# Antibody Fv edits against a DUF6985 domain-containing protein

Target, a DUF6985 domain-containing protein from Eubacteriales: MIPNVHKNSIFWEGNIRLHDWDEYFGRELKIILNIGGDSIVDEVTALHKKGYDFLIAEQARILHTVIEAIFDKYPVWQEEYGYEGKEKEILMPDIDNKNELNQLIYPIKIFIMDVEKDGFPYIGIQFDCKWDQEHGVGVMLYKDNVVDIGGSDTAFMSWIAEEDKNRKKS

Starting Fv: VH: EVKLQQSGAELARPGTSVKLSCKASGYTFTSHRIQWIKQRPGQGLEWIGAVYPLYGLGRFSQKFKGKATLTADKSSSTAYMQLSSLSSEDSAVYFCAREYRNEYTDSSGGLGYWGQGTSVTVSA VL: DIVMTQSQKFMSTSIGDRVSITCKASQNVKHYVAWYQQKPGQSPKLLIYSATNRHTGVPDRFIGSESGTDFTLTISNMQSEDLADYFCQQDYGNRYAFGAGTKLELK

Folding the sequences together gives this model.
Amino acid sequence: MIPNVHKNSIFWEGNIRLHDWDEYFGRELKIILNIGGDSIVDEVTALHKKGYDFLIAEQARILHTVIEAIFDKYPVWQEEYGYEGKEKEILMPDIDNKNELNQLIYPIKIFIMDVEKDGFPYIGIQFDCKWDQEHGVGVMLYKDNVVDIGGSDTAFMSWIAEEDKNRKKS
Amino acid sequence: EVKLQQSGAELARPGTSVKLSCKASGYTFTSHRIQWIKQRPGQGLEWIGAVYPLYGLGRFSQKFKGKATLTADKSSSTAYMQLSSLSSEDSAVYFCAREYRNEYTDSSGGLGYWGQGTSVTVSA
Amino acid sequence: DIVMTQSQKFMSTSIGDRVSITCKASQNVKHYVAWYQQKPGQSPKLLIYSATNRHTGVPDRFIGSESGTDFTLTISNMQSEDLADYFCQQDYGNRYAFGAGTKLELK
Repeated sequence: MIPNVHKNSIFWEGNIRLHDWDEYFGRELKIILNIGGDSIVDEVTALHKKGYDFLIAEQARILHTVIEAIFDKYPVWQEEYGYEGKEKEILMPDIDNKNELNQLIYPIKIFIMDVEKDGFPYIGIQFDCKWDQEHGVGVMLYKDNVVDIGGSDTAFMSWIAEEDKNRKKS
Repeated sequence: EVKLQQSGAELARPGTSVKLSCKASGYTFTSHRIQWIKQRPGQGLEWIGAVYPLYGLGRFSQKFKGKATLTADKSSSTAYMQLSSLSSEDSAVYFCAREYRNEYTDSSGGLGYWGQGTSVTVSA
Repeated sequence: DIVMTQSQKFMSTSIGDRVSITCKASQNVKHYVAWYQQKPGQSPKLLIYSATNRHTGVPDRFIGSESGTDFTLTISNMQSEDLADYFCQQDYGNRYAFGAGTKLELK
């Protein structure tokens, strides 16, 4: 059983509290926990519980991995979005270190995927971000590894996890 | 239910300005951009720009920079587009639109909600 | 700026046919491509978002696919109500661009 998770009309959802994340963002976060991602799940299983326990136990390390990935992509995204002047200053300012991301992104949802590899579920993390109100930021993880990073749907589309699971690449 | 209600048809003379409105309902107005799209008769769709109601910022395609001004009024949940220095090239239907977001899966993309369009006719 | 190219302005087809409309992006836009249907006098209607996801209420015969920067909308069993204009659109990086459109016509 995962605490504070219940089935609504379609999905198993609830709340998760990650105290190390609250500390990084400087406020009490309201993070929704979803079981299954874009998949309809009949019941919460031991697989999902394993993902939840990993989130709780390794929350500081997971946060570090995700922030590092976003920070590494941020200059590339700055060029792609191409904001200038006042728009850049407000939405995508230059930053010197990854701690400055705490003012630019906001974690809103975490997905324990139904897709698994070697008995461990993929985990997606969705953020709102200042520079892209429509798409946000999404990260798909397998344990400590960033599988993919992009817009919010990267955090919950099962095909992204399936592609990694089945991928033969470096 | 998300709804975008646009203002009525405009008939204008060259060199003047018009201001079009797009009233949003059924969602939190500041949570999504409002996009503006131009379509000349028998022509394709052309992105003009978007307004961020939360910040009061507009972003424009390069072609429409200086031609269009985008604003938003949070208190009335209404987005506005002003077209200046009108010419016959500005005669078109203008749409406002908002992104689609699946309320169950939170998946998003594309423009799922469109206003009915506002016809602007510029004639001498 | 990103350009979305629909090389076919018109396509002739028959009821029941399989029709494929193509769109090419001038650079990598990942899966952030949408497809729209528009009939005369109407607002565009979203068919496909994120390259492959059908919008609510869109029939299963509409299939979106991608390969690199090439995007395809396929109609697997063309119906009379499918005669319309079709536009691709990218929304990567908050810079929207539409293709010029493809009109489906009866042979």

The Fv sits across the target's helical residues Glu80, Tyr81, Ile90 and Leu91, the loop from Trp131 to His135, and a patch around Asp153 and Phe156. All structures are models, and each verdict on binding is a prediction from the modeled interface, not a measurement.

HC and LC mark the antibody's heavy and light chains, each numbered sequentially. Residues without either label belong to the target.

## HC R33E and LC N94T

HC Arg33 in CDR-H1 forms a salt bridge with Glu134 and hydrogen bonds to Tyr83. LC Asn94 in CDR-L3 rests on Tyr81 and bonds to Tyr83 and the Trp131 backbone.

The pair is expected to reduce affinity sharply, and no reliable binding mode emerges. The charge reversal is the likelier cause, since it would put one carboxylate against another at Glu134.

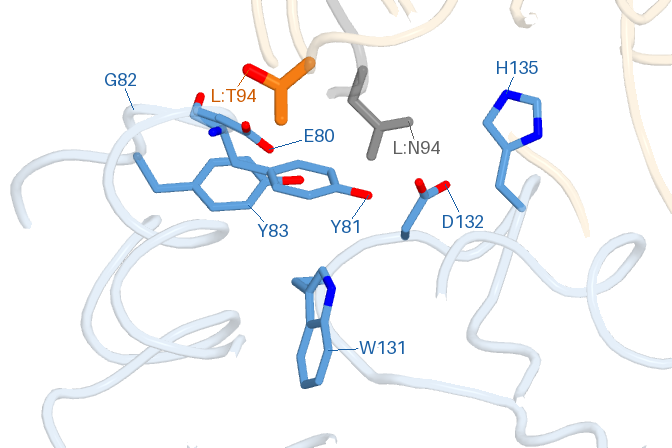
LC N94T near Tyr81, Tyr83 and Trp131, laid onto the earlier design's pose, with the old side chain gray, the new one orange and target residues blue. Dashes in these pictures mark polar contacts in a single prediction; the text goes by what most predictions agree on, which may be fewer bonds.

## HC Y104F and LC Y92K

HC Tyr104 in CDR-H3 lies against Ile10. LC Tyr92 packs against Glu80 and hydrogen bonds to it.

This variant is predicted to impair binding. HC Phe104 keeps the Ile10 contact and LC Lys92 makes a salt bridge with Glu80, but hydrogen bonds to Glu134, Tyr83 and the Glu80 backbone disappear elsewhere. The new ion pair may not make up for a disturbed polar network.

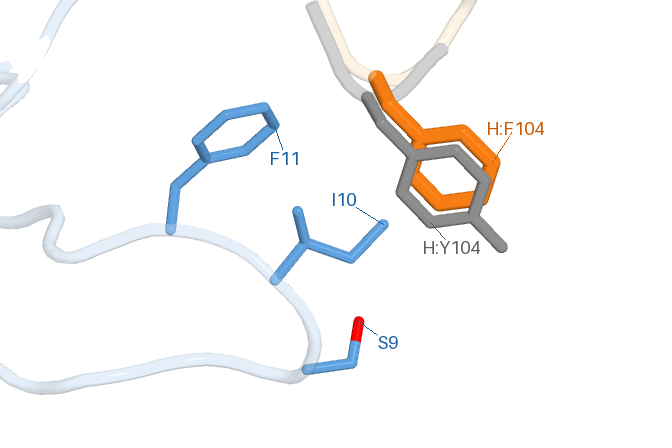
HC Y104F beside Ser9, Ile10 and Phe11.

## LC K30W and LC D91M

LC Lys30 in CDR-L1 bonds to the Ile149 backbone, and LC Asp91 in CDR-L3 bonds to His135.

Together the edits are predicted to be very harmful, leaving the Fv without a dependable placement. Both trade a charged side chain for a hydrophobic one, and methionine is probably a poor partner for the histidine.

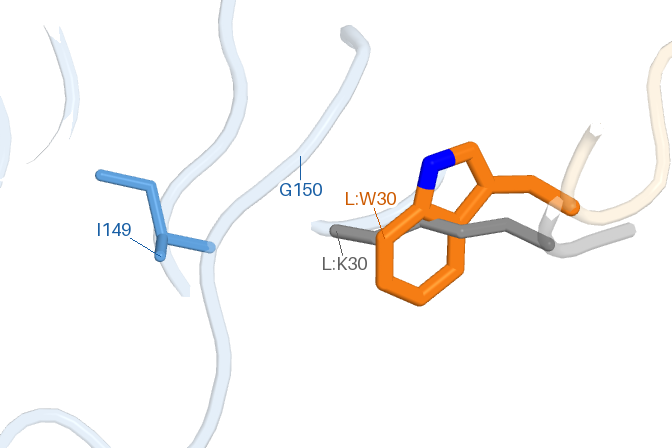
LC K30W near Ile149 and Gly150.

## HC R59K and LC R95P

HC Arg59 in CDR-H2 lies on Tyr83, bonds to the Tyr81 backbone and pairs with Glu87. LC Arg95 bonds to the Glu80 backbone.

Predicted affinity falls steeply, and the model settles on no convincing complex. Lysine keeps the charge but lacks arginine's flat, branched bonding group, while proline cannot donate a hydrogen bond and may bend CDR-L3.

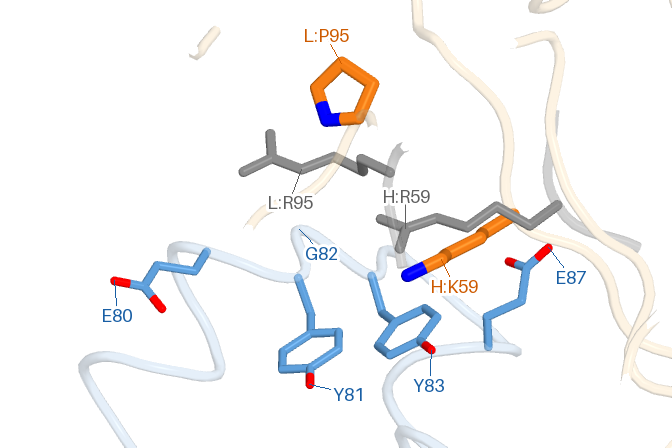
HC R59K and LC R95P around Glu80, Tyr81, Tyr83 and Glu87.

## HC G58Y and LC Y92N

HC Gly58 only grazes Glu87, while the LC Tyr92 ring sits against Glu80.

These edits are expected to reduce affinity greatly, and the binding mode is uncertain. A ring in place of glycine could strain CDR-H2, and asparagine may be too short to reach Glu80 as tyrosine does.

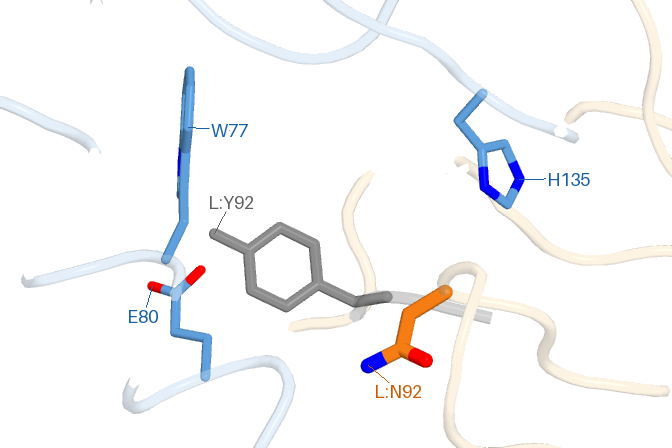
LC Y92N near Trp77, Glu80 and His135.

## HC Y55N and HC D106S

HC Tyr55 in CDR-H2 covers Ile90 and Leu91. HC Asp106 in CDR-H3 hydrogen bonds to Gln126.

The combination is predicted to be harmful. HC Asn55 just brushes Leu91, and HC Ser106 hardly reaches Gln126. HC Tyr52 also leaves Leu91, and CDR-H1 loses its backbone bonds to Gln133. Uncovering the hydrophobic patch is a plausible cause.

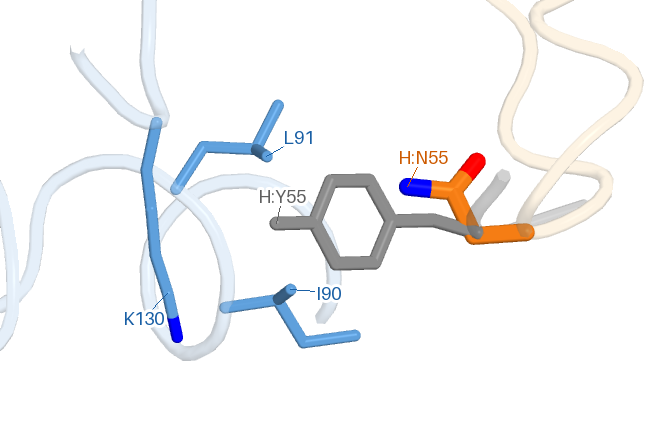
HC Y55N beside Ile90, Leu91 and Lys130.

## HC L57R and LC Y92F

HC Leu57 shares the Ile90 and Leu91 patch. LC Tyr92 offers its hydroxyl to Glu80.

The variant is predicted to impair binding severely and yields no trustworthy pose. Arginine would bring charge onto a nonpolar surface, and phenylalanine lacks the hydroxyl. Either could be responsible.

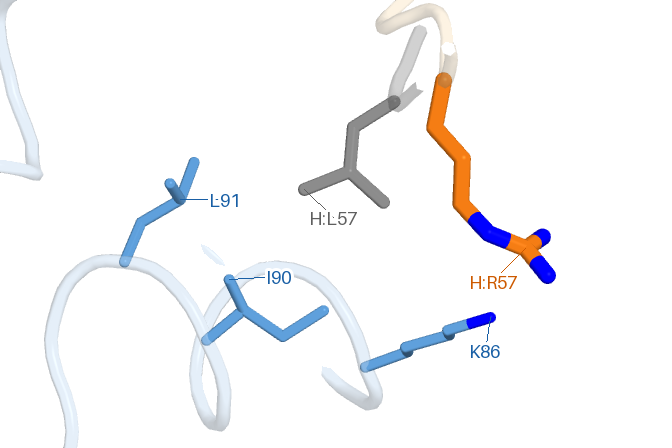
HC L57R near Lys86, Ile90 and Leu91, laid onto the earlier design's pose.

## HC Y104R and HC D106S

Both edits fall in CDR-H3, where HC Tyr104 touches Ile10 and HC Asp106 bonds to Gln126.

This pair is expected to enhance affinity and becomes the running best. HC Arg104 packs against Phe11 and Asp38, bonds to the Gly37 and Ser39 backbones, and reaches Lys109 through its own backbone. HC Ser106 makes only light contact, while HC Arg101 trades its Glu134 bond for a salt bridge with Asp128.

Arginine's long reach and hydrogen-bond donors seem to suit this acidic loop. D106S also appeared in a losing variant, so its own contribution is unclear.

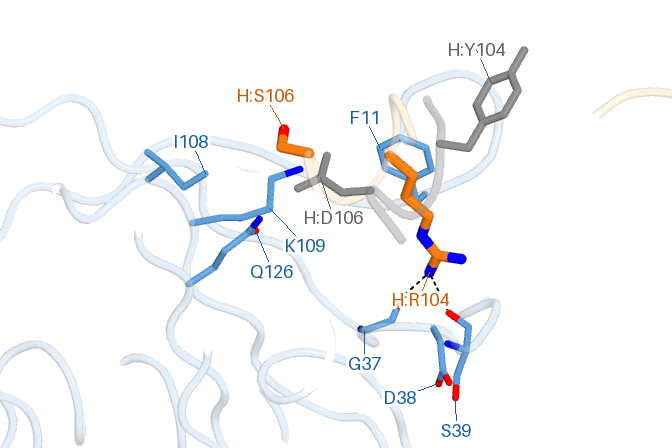
HC Y104R and HC D106S among Phe11, Gly37, Asp38, Ser39, Lys109 and Gln126.

## HC Y55D and LC Y32T

In the running best, HC Tyr55 contacts Ile90, Leu91 and Lys130. LC Tyr32 leans on His135 and bonds to the Gly151 backbone.

A large loss of affinity is predicted, with no well-defined complex. Both edits remove an aromatic ring from the interface. Like asparagine before it, aspartate at HC 55 is probably too small and polar to cover the patch.

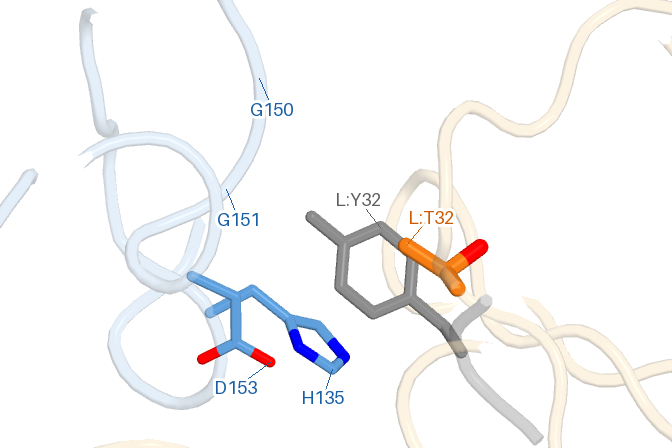
LC Y32T near His135, Gly151 and Asp153.

## HC S108H and LC G93N

HC Ser108 in CDR-H3 lies against Glu134 and bonds to its backbone. LC Gly93 scarcely meets Tyr81.

The edits are predicted to improve binding, and both join the running best. HC His108 bonds to His135 and packs against it and Asp153. LC Asn93 bonds to the Glu80 backbone. Elsewhere, HC Arg101 returns from Asp128 to Glu134, and HC Glu99 no longer crowds that like charge. The larger polar side chains appear to fill unused space, though their shares cannot be separated.

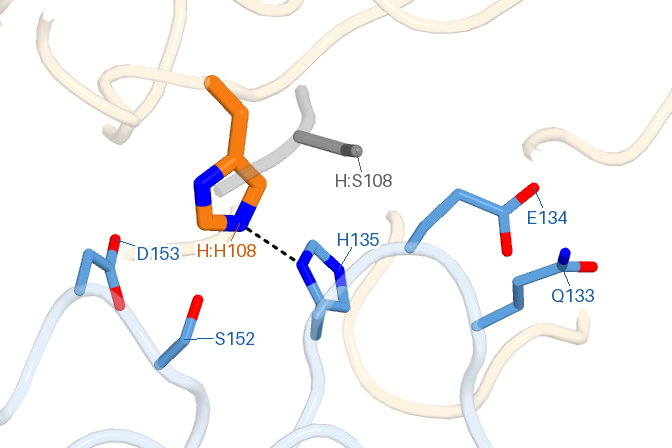
HC S108H near Glu134, His135 and Asp153.

## HC S31D and LC N94T

HC Ser31 in CDR-H1 bonds to Gln133 through its backbone. LC Asn94 now rests on Tyr81 and bonds to Tyr83, Asp132 and the Trp131 backbone.

This variant is predicted to be helpful and takes over as the running best. HC Asp31 keeps the backbone bond. LC Thr94 retains the Tyr83 bond and packs against Tyr81 and Asp132. HC Gln35 gains a bond to Glu134, but HC Glu99 moves close to Glu134 again and HC His108 loses its His135 bond.

These mixed changes do not clearly explain the gain. Threonine is tolerated here, which points to R33E as the cause of the earlier loss.

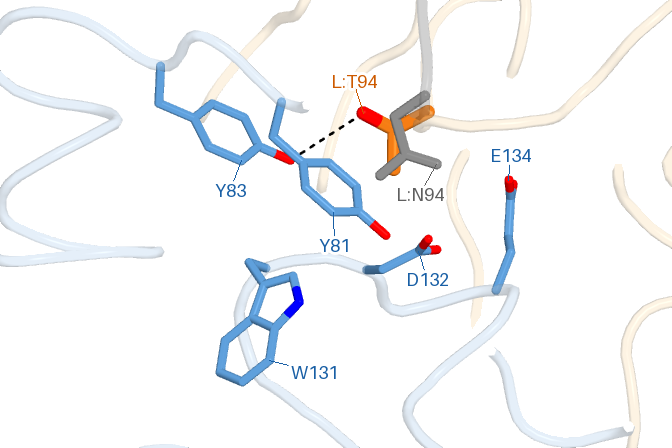
LC N94T among Tyr81, Tyr83, Trp131 and Asp132.

## HC R59L and LC T94Y

HC Arg59 bonds to the Tyr81 backbone and lies on Tyr83. LC Thr94 sits between Tyr81 and Asp132, bonded to Tyr83.

The pair is expected to reduce affinity markedly. HC Leu59 touches Tyr83 and Glu87 without hydrogen bonding. LC Tyr94 bonds to the Tyr81 backbone but gives up the Tyr83 bond, and HC Arg104 loses its hold on Gly37 and Ser39. The bulkier ring may shift the whole Fv, and both variants lacking HC Arg59 suggest that its guanidinium matters.

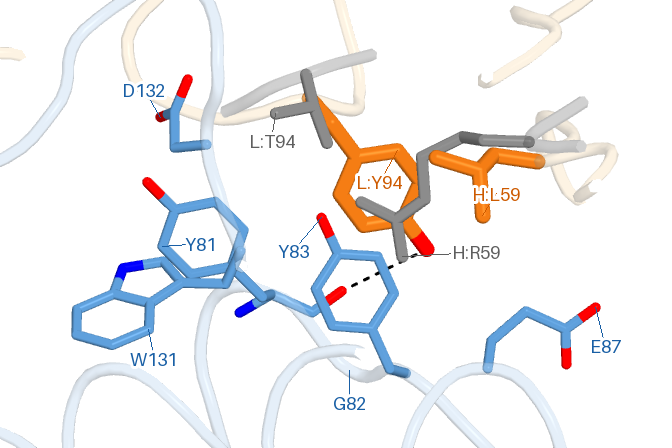
LC T94Y and HC R59L around Tyr81, Tyr83, Glu87 and Asp132.

## HC D31G and LC K30Q

HC Asp31 contacts Gln133 through its backbone. LC Lys30 has no lasting target contact in the running best.

The edits are predicted to be harmless but bring no clear gain, so they are not kept. HC Gly31 preserves the backbone bond, LC Gln30 stays uninvolved, and LC Ser50 picks up a bond to Asp153. Neither original side chain seems essential.

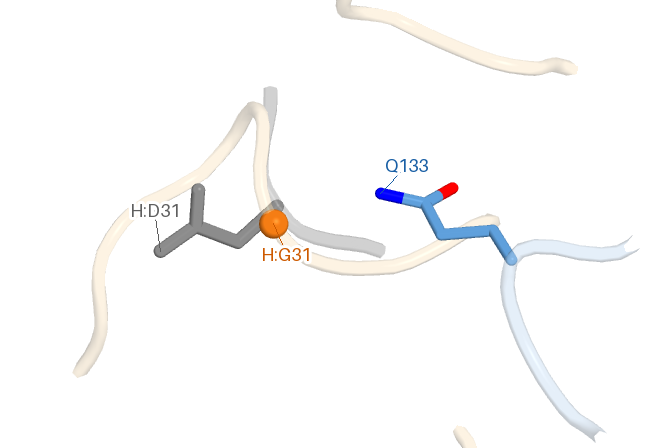
HC D31G beside Gln133.

## HC L57F and LC D91F

HC Leu57 packs against Glu87, Ile90 and Leu91. LC Asp91 holds His135 with both its side chain and its backbone.

Binding is predicted to suffer. HC Phe57 shifts from Leu91 toward Lys86, and LC Phe91 keeps only the backbone bond. Bonds from CDR-L3 to Glu80 and Tyr83, and from CDR-H3 to Gln126, also vanish. The rings probably fit poorly where leucine and aspartate sit well.

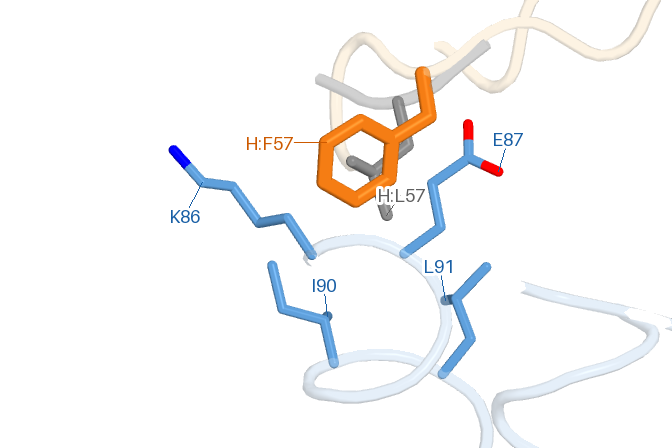
HC L57F beside Lys86, Glu87, Ile90 and Leu91.

## The resulting design

The best design carries HC S31D, Y104R, D106S and S108H with LC G93N and N94T. It is expected to bind far more strongly than the starting Fv, and its interface is modeled with confidence.

Final sequence: VH: EVKLQQSGAELARPGTSVKLSCKASGYTFTDHRIQWIKQRPGQGLEWIGAVYPLYGLGRFSQKFKGKATLTADKSSSTAYMQLSSLSSEDSAVYFCAREYRNERTSSHGGLGYWGQGTSVTVSA VL: DIVMTQSQKFMSTSIGDRVSITCKASQNVKHYVAWYQQKPGQSPKLLIYSATNRHTGVPDRFIGSESGTDFTLTISNMQSEDLADYFCQQDYNTRYAFGAGTKLELK

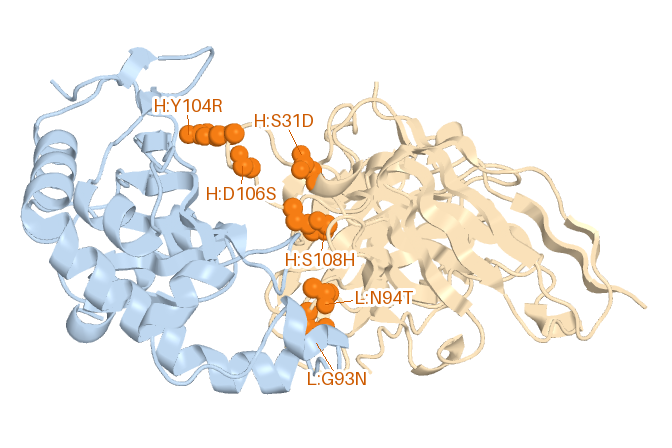
The final complex, with the target pale blue, the Fv pale orange and side chains that differ from the start as orange spheres.

## What the target wants

Because the edits come in pairs, these preferences are inferences. The predictions favor a positive HC Arg33 at Glu134, with LC Asp91, LC Tyr32 and HC His108 around His135. The Ile90 and Leu91 patch is best covered by aromatic HC Tyr55 and aliphatic HC Leu57.

Along Glu80 to Tyr83, they favor HC Arg59 and compact polar residues at LC 93 and 94. LC Tyr92 is worth keeping, since every variant replacing it fares worse, although it makes no clear contact in the final model. In CDR-H3, they favor an arginine at HC 104 reaching the Gly37 to Ser39 backbone, alongside HC Ser106. HC 31 and LC 30 look more tolerant.

The changes to avoid are an acid at HC 33, small polar or charged residues on the hydrophobic patch, hydrophobic replacements for LC Asp91, and a bulky ring at LC 94.